Designing a minibinder against the TIR-like protein ThsB

The target is the bacterial Thoeris protein ThsB, a TIR-like domain-containing protein.

Target sequence: MPNLKIYDLFISHAWKYNDDYYRLVDLLNKAPNFKWRNYSVPQHDPVIDPDDPVDQKTLIEELKGQIRPVNCVLILSGMYAAYSFWIQKEIDISVDYGKPIIGIKPWGQERIPKAVSDVAIEIVGWNTDAIVEAIRKHSL

Starting binder sequence: DEEDDRAQFLILASMRIVYRALKRGNRDYEAIYQRAYKVGLREGLSEKLIERVIKNAFKAVLKEVERQEKEKLQ

Backbone model:
């Protein structure tokens, strides 16, 4: 019958929560009746020669290309990474592109950084149903 | 924290390095690993952290490249 909507998602996460990121990916993959694509992994061949040095400027351009097409941005961050350069850069890109942002509290975290709460349309805890519902509700 | 930012840089860089190589058909996993590893060393990160980040990047990117290749067959 009709195909389910496929949600193109970018998941921003602080290094401290890298293990939690992979658990979140698994949680979304197992969610019933929910299809998504992980734009946190590159989706296009880089335009730059792969033998060129990898630097900050190149990665910022790659992030723009990954975030521009998504329906929704998820930010997985607790208070440990409140002032991460890369998280702030990904927030700025997302806001510039007008992307809805959902804040996700990592497992065991009660609070989320002000930088995330200032821009997030919704903040959810570590719960499959809450995360998926927020994605469905707010995605472009 | 500056070390956390360098680790974050490696996460992003290693995904790009692995993705580009796999999409071009490169299956010399040791060579791909060593290129990402050099980036981690340049950033001053510990070997244990570098190994963990790159292993995770391979896992994520292999899964996504496989998914993309399935879509092409439709």
């Amino acid at each position: 019958m009709p195909n389910l909507k496929i949600y193109d998602l970018f998941i921003s996460h602080a290094w401290k929560y890298n293990d939690d990121y992979y658990r979140l990916v698994d949680l979304l993959n197992k969610a019933p009746n929910f299809k998504w694509r992980n734009y946190s992994v590159p989706q296009h061949d880089p335009v730059i020669d792969p033998d060129d040095p990898v630097d900050q400027k190149t990665l910022i351009e790659e992030l723009k290309g990954q975030i521009r097409p998504v329906n929704c941005v998820l930010i997985l961050s607790g208070m440990y990474a409140a002032y991460s350069f890369w998280i702030q850069k990904e927030i700025d890109i997302s806001v510039d592109y007008g992307k809805p942002i959902i804040g996700i509290k990592p497992w065991g975290q009660e609070r989320i950084p002000k930088a995330v709460s200032d821009v997030a349309i919704e903040i959810v805890g570590w719960n499959t149903d809450a995360i998926v519902e927020a994605i469905r509700k707010h995605s472009l | 924290d500056e070390e956390d930012d360098r680790a974050q840089f490696l996460i992003l860089a290693s995904m790009r390095i692995v993705y580009r190589a796999l999409k071009r058909g490169n299956r010399d996993y040791e060579a791909i690993y060593q290129r990402a590893y050099k980036v981690g060393l340049r950033e001053g990160l510990s070997e244990k952290l570098i190994e963990r980040v790159i292993k995770n990047a391979f896992k994520a990117v292999l899964k996504e490249v496989e998914r993309q290749e399935k879509e092409k067959l439709q």

Nothing here rests on binding measurements: every structure and every outcome is a computed prediction.

1. Is Ala7→Leu + Arg24→Asn predicted to make a weaker binder? Not weaker, just equivalent, so the starting design remains the reference, the best design so far. Binder Leu7 rests against target Trp15 as alanine did, while Asn24 only grazes target Ile48 and Pro50, where arginine lay against Pro50. Extra bulk beside Trp15 brings no evident gain in this pairing.

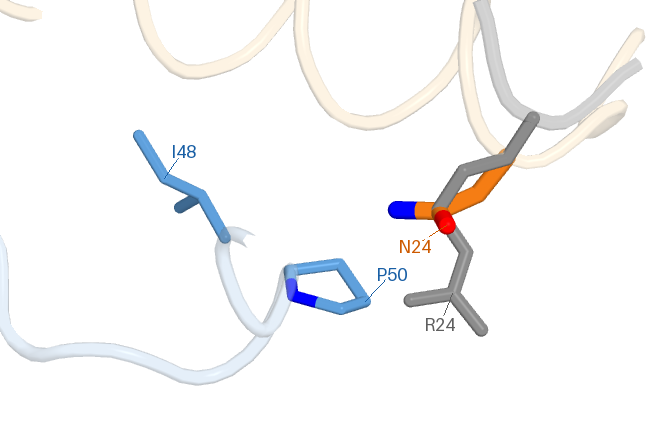
Arg24→Asn near target Ile48 and Pro50, with the old side chain gray, the new one orange and target residues blue. Dashes in these pictures mark polar contacts in a single prediction; a bond that most other predictions lack is treated as absent in the text.

2. In the model, does Leu12→Ala + Ala13→Leu tighten or loosen the complex? It loosens it. In the reference, binder Leu12 nestles among target Leu59, Leu63 and Trp86, and binder Ala13 meets target Val54. The new design cannot be placed reliably, so an underfilled hydrophobic patch and crowding at position 13 are only possible explanations.

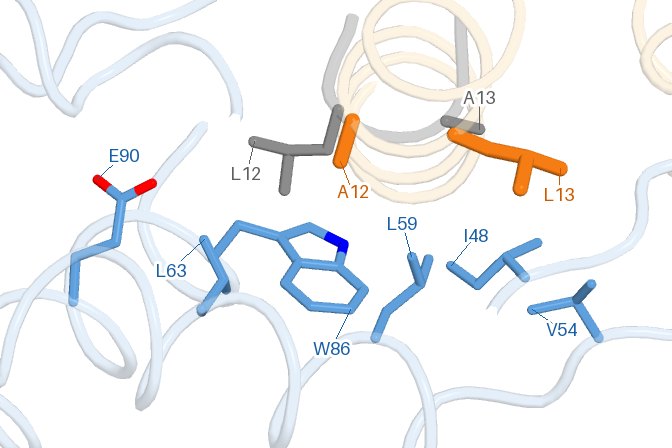
Leu12→Ala + Ala13→Leu with target Val54, Leu59, Leu63 and Trp86.

3. Does Leu12→Val + Ala13→Arg + Val61→Leu lose predicted affinity? Yes, a great deal, and no dependable binding arrangement emerges. Valine may be too short for the patch around target Trp86, and arginine too large and polar beside target Val54. Binder Val61 only skimmed target Val41, though its replacement may also contribute.

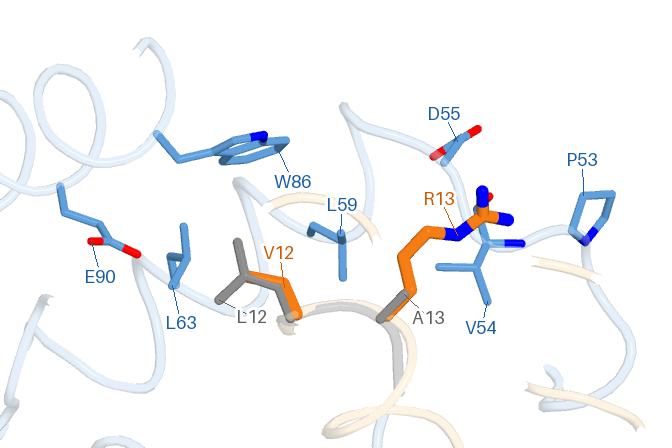
Leu12→Val + Ala13→Arg, overlaid on the earlier design's pose, with target Val54, Leu59 and Trp86.

4. Does Asp5→Thr + Met15→Ala + Gln68→Glu show enhanced computed affinity over the reference? No, diminished. Binder Asp5 hydrogen-bonded to the backbone of target Phe85, Met15 lay loosely near target Pro42, and Gln68 bonded to target Gln43. The new design's placement is uncertain, so its contacts cannot reveal which change matters.

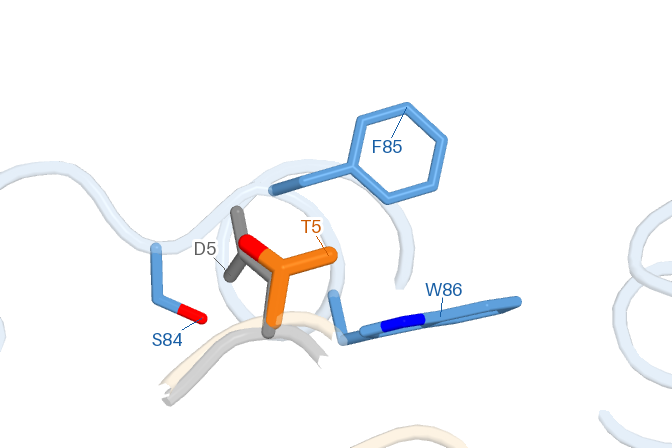
Asp5→Thr, overlaid on the earlier design's pose, with target Ser84, Phe85 and Trp86.

5. Is Arg16→Val + Glu64→Gln expected to hold the target more tightly? Seemingly yes, and this design becomes the reference. Binder Val16 gives up arginine's salt bridge with target Glu62 but sits against target Leu59 and Glu62. Gln64 keeps glutamate's contacts with target Val41 and Gln43. Binder Met15 now reaches target Pro42, and binder Lys23 forms a salt bridge with target Asp45. A compact nonpolar residue may suit the edge of the hydrophobic patch better than a long charged one.

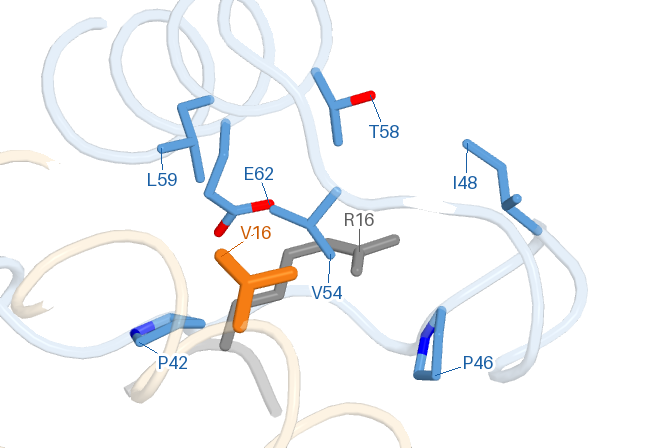
Arg16→Val with target Pro42, Thr58, Leu59 and Glu62.

6. How does Asp5→Asn + Gln64→Glu compare in predicted affinity? It matches the reference closely and is not kept. Binder Asn5 still hydrogen-bonds to the backbone of target Phe85, and Glu64 to target Gln43. Both sites appear to accept an acid or an amide, which points to Val16 as the likelier source of the previous gain.

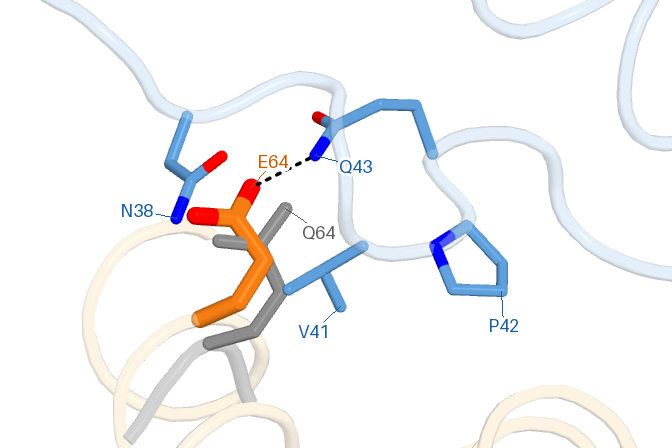
Gln64→Glu with target Asn38, Val41 and Gln43.

7. Does Leu12→Tyr + Val16→Arg make a weaker binder in the model? Yes, a weaker one. Binder Tyr12 retains leucine's hydrophobic partners and adds a hydrogen bond to target Glu90, while Arg16 regains the salt bridge with target Glu62 and bonds to target Gln66. However, binder Ala13 and Ile17 lose touch with target Leu59 and Val54, respectively. The added polar bonds may not repay the disturbed packing.

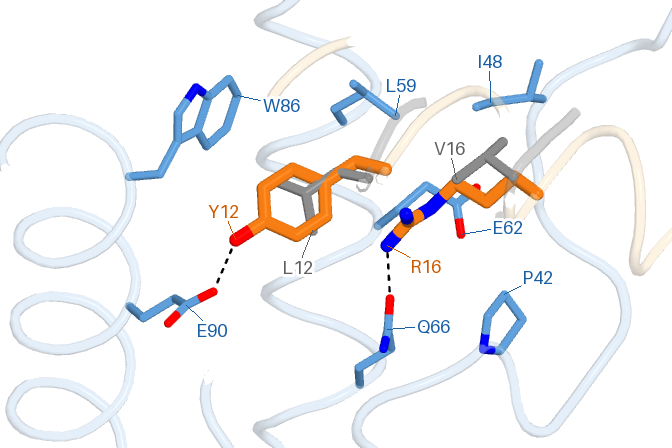
Leu12→Tyr + Val16→Arg with target Glu62, Gln66, Trp86 and Glu90.

8. Does Asp4→Ser + Gln64→Leu tighten or loosen the modelled complex? It loosens it. Binder Ser4 loses aspartate's hydrogen bond and packing with target Tyr80. Leu64 lies against target Val41 and Gln43, but its side chain cannot hydrogen-bond. Either polar loss could account for the decline.

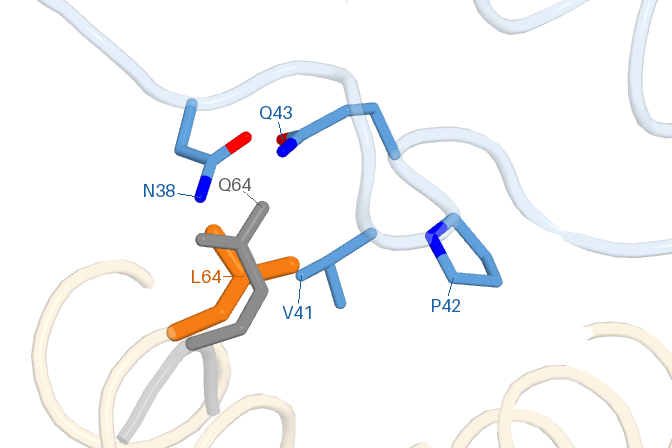
Gln64→Leu with target Val41 and Gln43.

9. Is Ile11→His + Arg67→Tyr predicted to lose affinity? No, affinity is preserved, and the reference stands. Binder His11 keeps isoleucine's contact with target Trp15 and adds a hydrogen bond to target His13. Tyr67 removes a positive charge near target Arg37 and trades a bond to target Gln43 for one to the backbone of target Trp36. Losses elsewhere, including binder Tyr19's hold on target His44, may offset these gains.

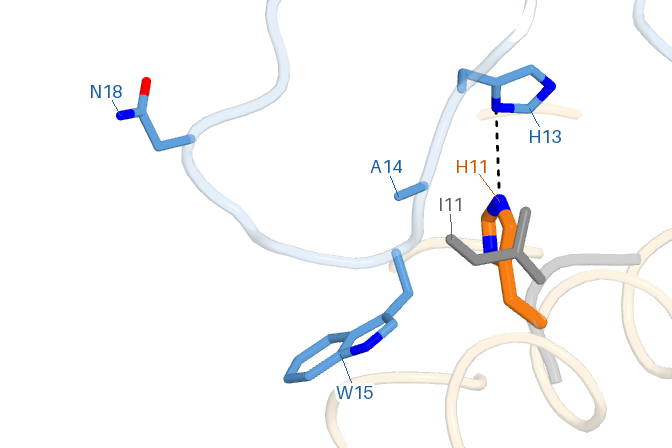
Ile11→His with target His13, Ala14 and Trp15.

10. Does Asp4→Glu + Val16→Ile enhance predicted affinity? No, it probably diminishes it. Binder Glu4 loses aspartate's bond to target Tyr80 and merely brushes target Ala14 and Trp15. Ile16 meets the same target residues as valine, Leu59 and Glu62, so its extra carbon finds no new partner.

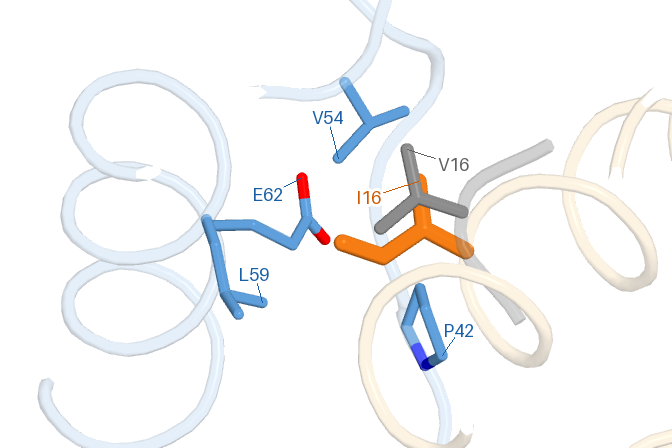
Val16→Ile with target Leu59 and Glu62.

11. Does Asp5→Met + Tyr19→Phe hold the target more tightly in the model? Seemingly not; its grip loosens sharply. Binder Met5 touches target Phe85 without aspartate's bond to that backbone. Phe19 stays against target Pro42 and His44, but tyrosine's bonds to the backbone of target Gln43 and His44 are gone. Leaving backbone groups unpaired at two sites plausibly explains the drop, though neither change is tested alone.

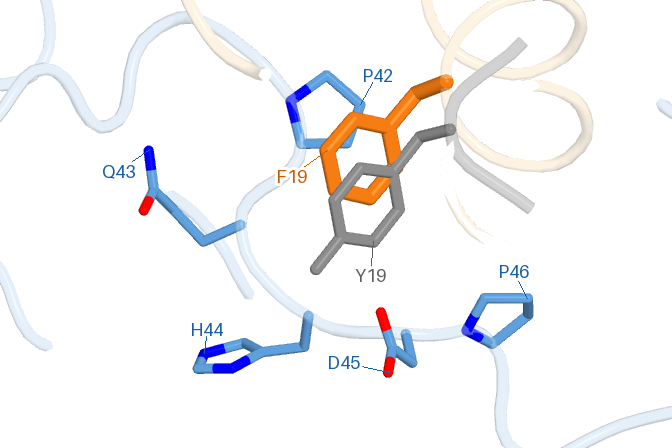
Tyr19→Phe with target Pro42, Gln43 and His44.

12. How does Met15→Trp + Gln68→Asn compare in computed affinity? It falls short of the reference. The binder's new tryptophan exchanges methionine's contact with target Pro42 for target His13, Tyr21, Ser40 and Val41. The shorter Asn68 loses its bond to the backbone of target Gln43, as does binder Tyr19. Broader packing apparently fails to compensate.

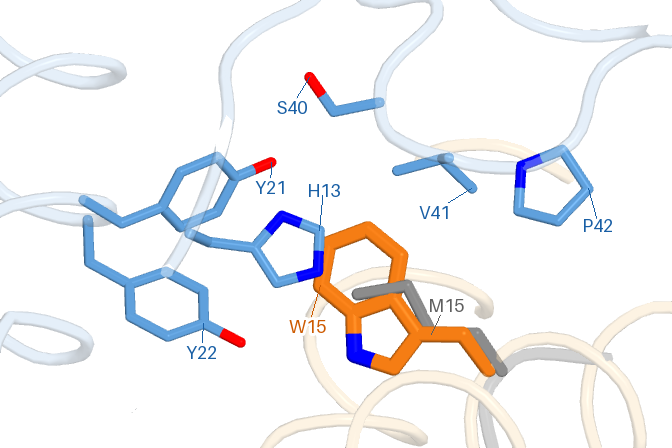
Met15→Trp with target His13, Tyr21, Ser40 and Val41.

13. Is Asp1→Ser + Gln64→Glu expected to weaken the binder? No, it is about equivalent and is not carried forward. Binder position 1 hardly meets the target with either side chain, and Glu64 again preserves the contacts with target Val41 and Gln43. Charge at position 64 seems to matter little.

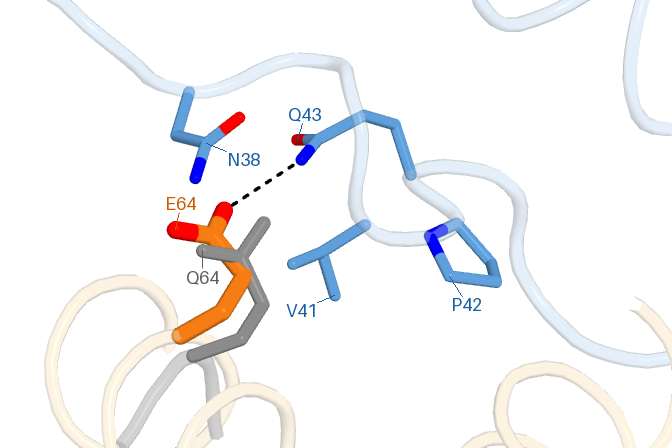
Gln64→Glu with target Val41, Pro42 and Gln43.

14. In the model, does Ile11→Tyr + Asn56→Leu tighten or loosen the complex? It tightens it, giving a new reference. Binder Tyr11 stays against target Trp15, adds packing with target His13, and hydrogen-bonds to target His13 and Asn18. Binder Leu56 leaves asparagine's partner, target Tyr22, for target Trp15 and Asn18. Together they may enclose the tryptophan better while satisfying its polar neighbours.

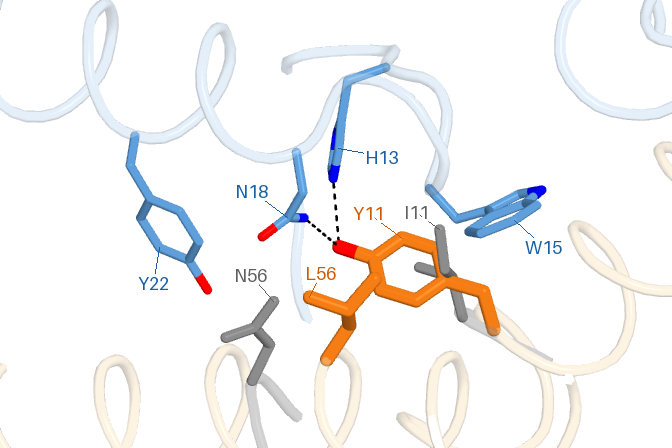
Ile11→Tyr + Asn56→Leu with target His13, Trp15, Asn18 and Tyr22.

15. Does Gln8→Trp + Arg67→Asn lose computed affinity? Yes, affinity is lost. Binder Trp8 spreads across a broad surface including target Tyr80, Trp86 and Ile87, but sacrifices glutamine's bonds to the backbone of target His13 and Trp15. Asn67 drops arginine's bonds to target Asn29 and Trp36. Bulk seems a poor substitute for these hydrogen bonds.

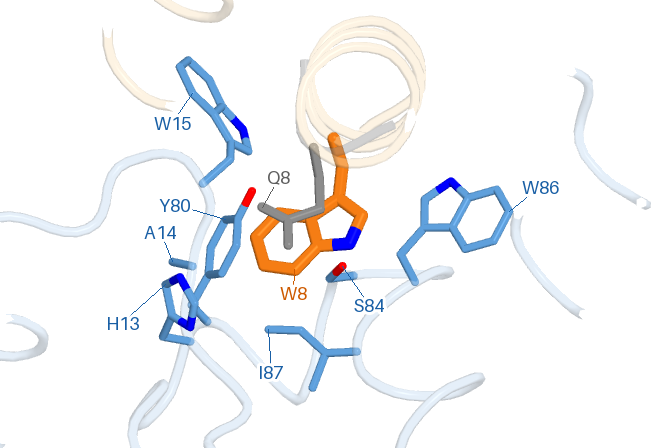
Gln8→Trp with target His13, Trp15, Tyr80 and Trp86.

16. Does Asp4→Glu + Arg67→Lys show enhanced predicted affinity? No, comparable, so the reference is unchanged. Binder Asp4 makes only glancing contact in this reference, whereas Glu4 hydrogen-bonds to target Trp15 and forms a salt bridge with target Lys16. Lys67 loses the bonds to target Asn29 and Trp36, so a gain and a loss may cancel.

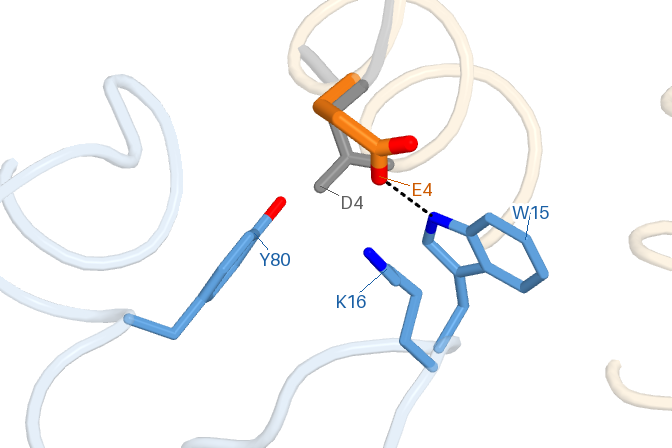
Asp4→Glu with target Trp15, Lys16 and Tyr80.

17. Is Phe9→Tyr + Leu49→Tyr predicted to hold on more tightly? Seemingly not; the grip stays similar, and neither change is kept. Binder Tyr9 remains against target Leu59 and Trp86 and bonds to the backbone of target Val54, but binder Arg42 loses its own bond there, perhaps an even exchange. Tyr49 covers target Trp15 as leucine did.

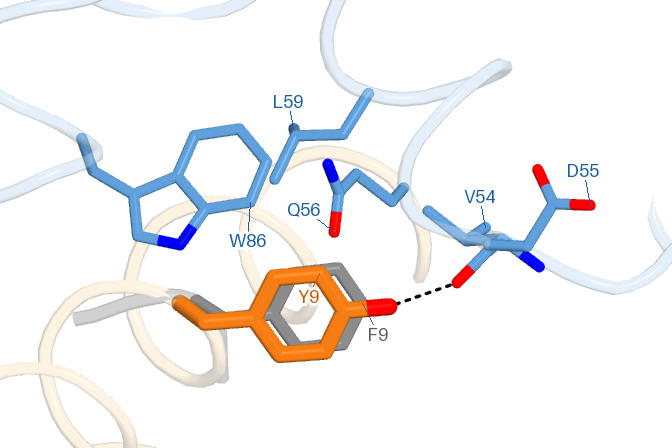
Phe9→Tyr with target Val54, Leu59 and Trp86.

18. How does Asp4→Glu + Lys59→Gly + Ala60→Val compare in predicted affinity? It outperforms the reference and replaces it. Binder Glu4 turns a glancing contact into hydrogen bonds with target Trp15 and Tyr80 and a salt bridge with target Lys16. Binder Gly59 swaps lysine's packing against target Tyr22 for a backbone hydrogen bond, while Val60 adds packing against target Tyr21 and Tyr22. Earlier designs carrying Glu4 did not improve, so the benefit may depend on its companions.

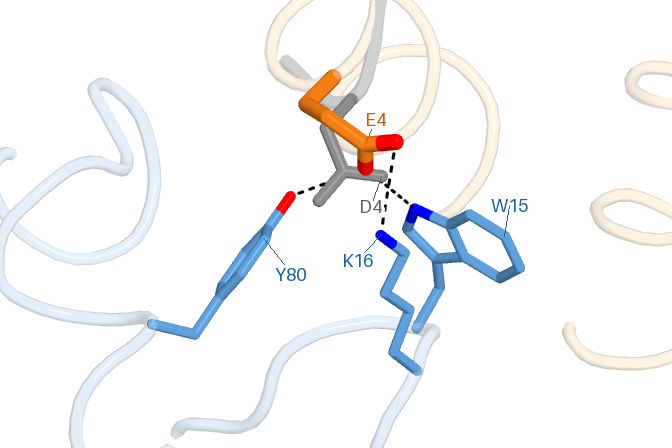
Asp4→Glu beside target Trp15, Lys16 and Tyr80.

19. Does Lys63→Gln + Gln68→Glu make a weaker binder in the model? Not weaker, just equivalent, and the reference stays. Binder Gln63 leans on target Tyr22 as lysine did, and Glu68 scarcely reaches target Gln43, where glutamine had no stable contact. A few contacts disappear elsewhere, including binder Val60's with target Tyr22, at no clear cost.

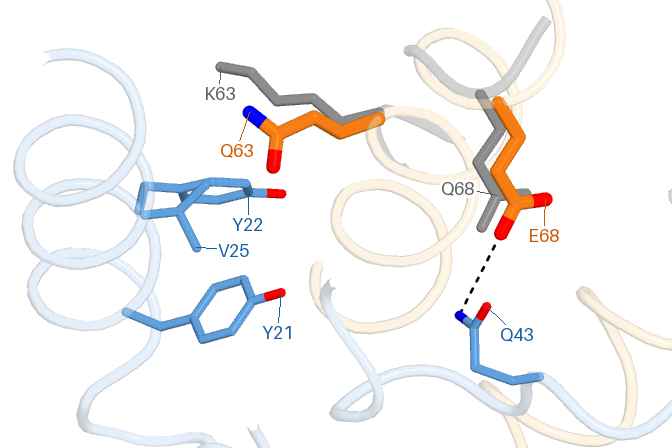
Lys63→Gln + Gln68→Glu with target Tyr22 and Gln43.

The best design overall is design 18, predicted to bind far better than the start. It carries Asp4→Glu + Ile11→Tyr + Arg16→Val + Asn56→Leu + Lys59→Gly + Ala60→Val + Glu64→Gln.

Final binder sequence: DEEEDRAQFLYLASMVIVYRALKRGNRDYEAIYQRAYKVGLREGLSEKLIERVIKLAFGVVLKQVERQEKEKLQ

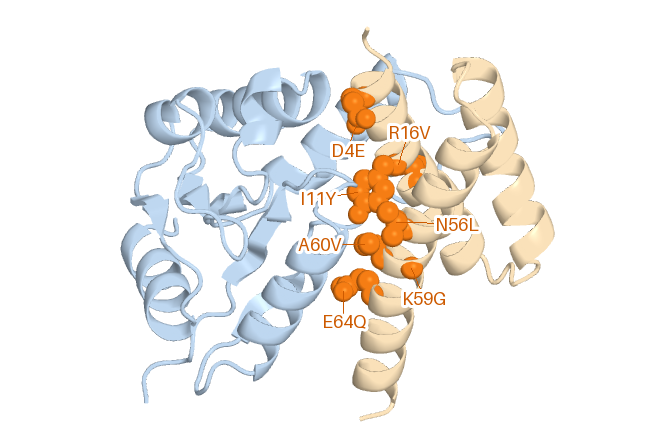
The whole final complex, with the target pale blue, the binder pale orange and side chains that differ from the start as orange spheres.

What does this target want from a binder? Because the changes came in groups, each preference is an inference. The predictions favor hydrophobic cover at two main sites. Around target Leu59 and Trp86, the binder does well with an aromatic residue at 9, leucine at 12, a small residue at 13 and compact valine nearby at 16. Around target Trp15, the favored pair is binder Tyr11, which both packs and hydrogen-bonds, and Leu56. Binder Gly59 and Val60 beside target Tyr22 are favored together with Glu4 reaching target Lys16.

The predictions also favor keeping hydrogen-bonding side chains on the binder: aspartate or asparagine at 5, glutamine at 8, tyrosine at 19, and glutamine or glutamate at 64. They argue against shrinking position 12 while enlarging 13, placing tryptophan at 8 or 15, and making positions 5 and 19 nonpolar together.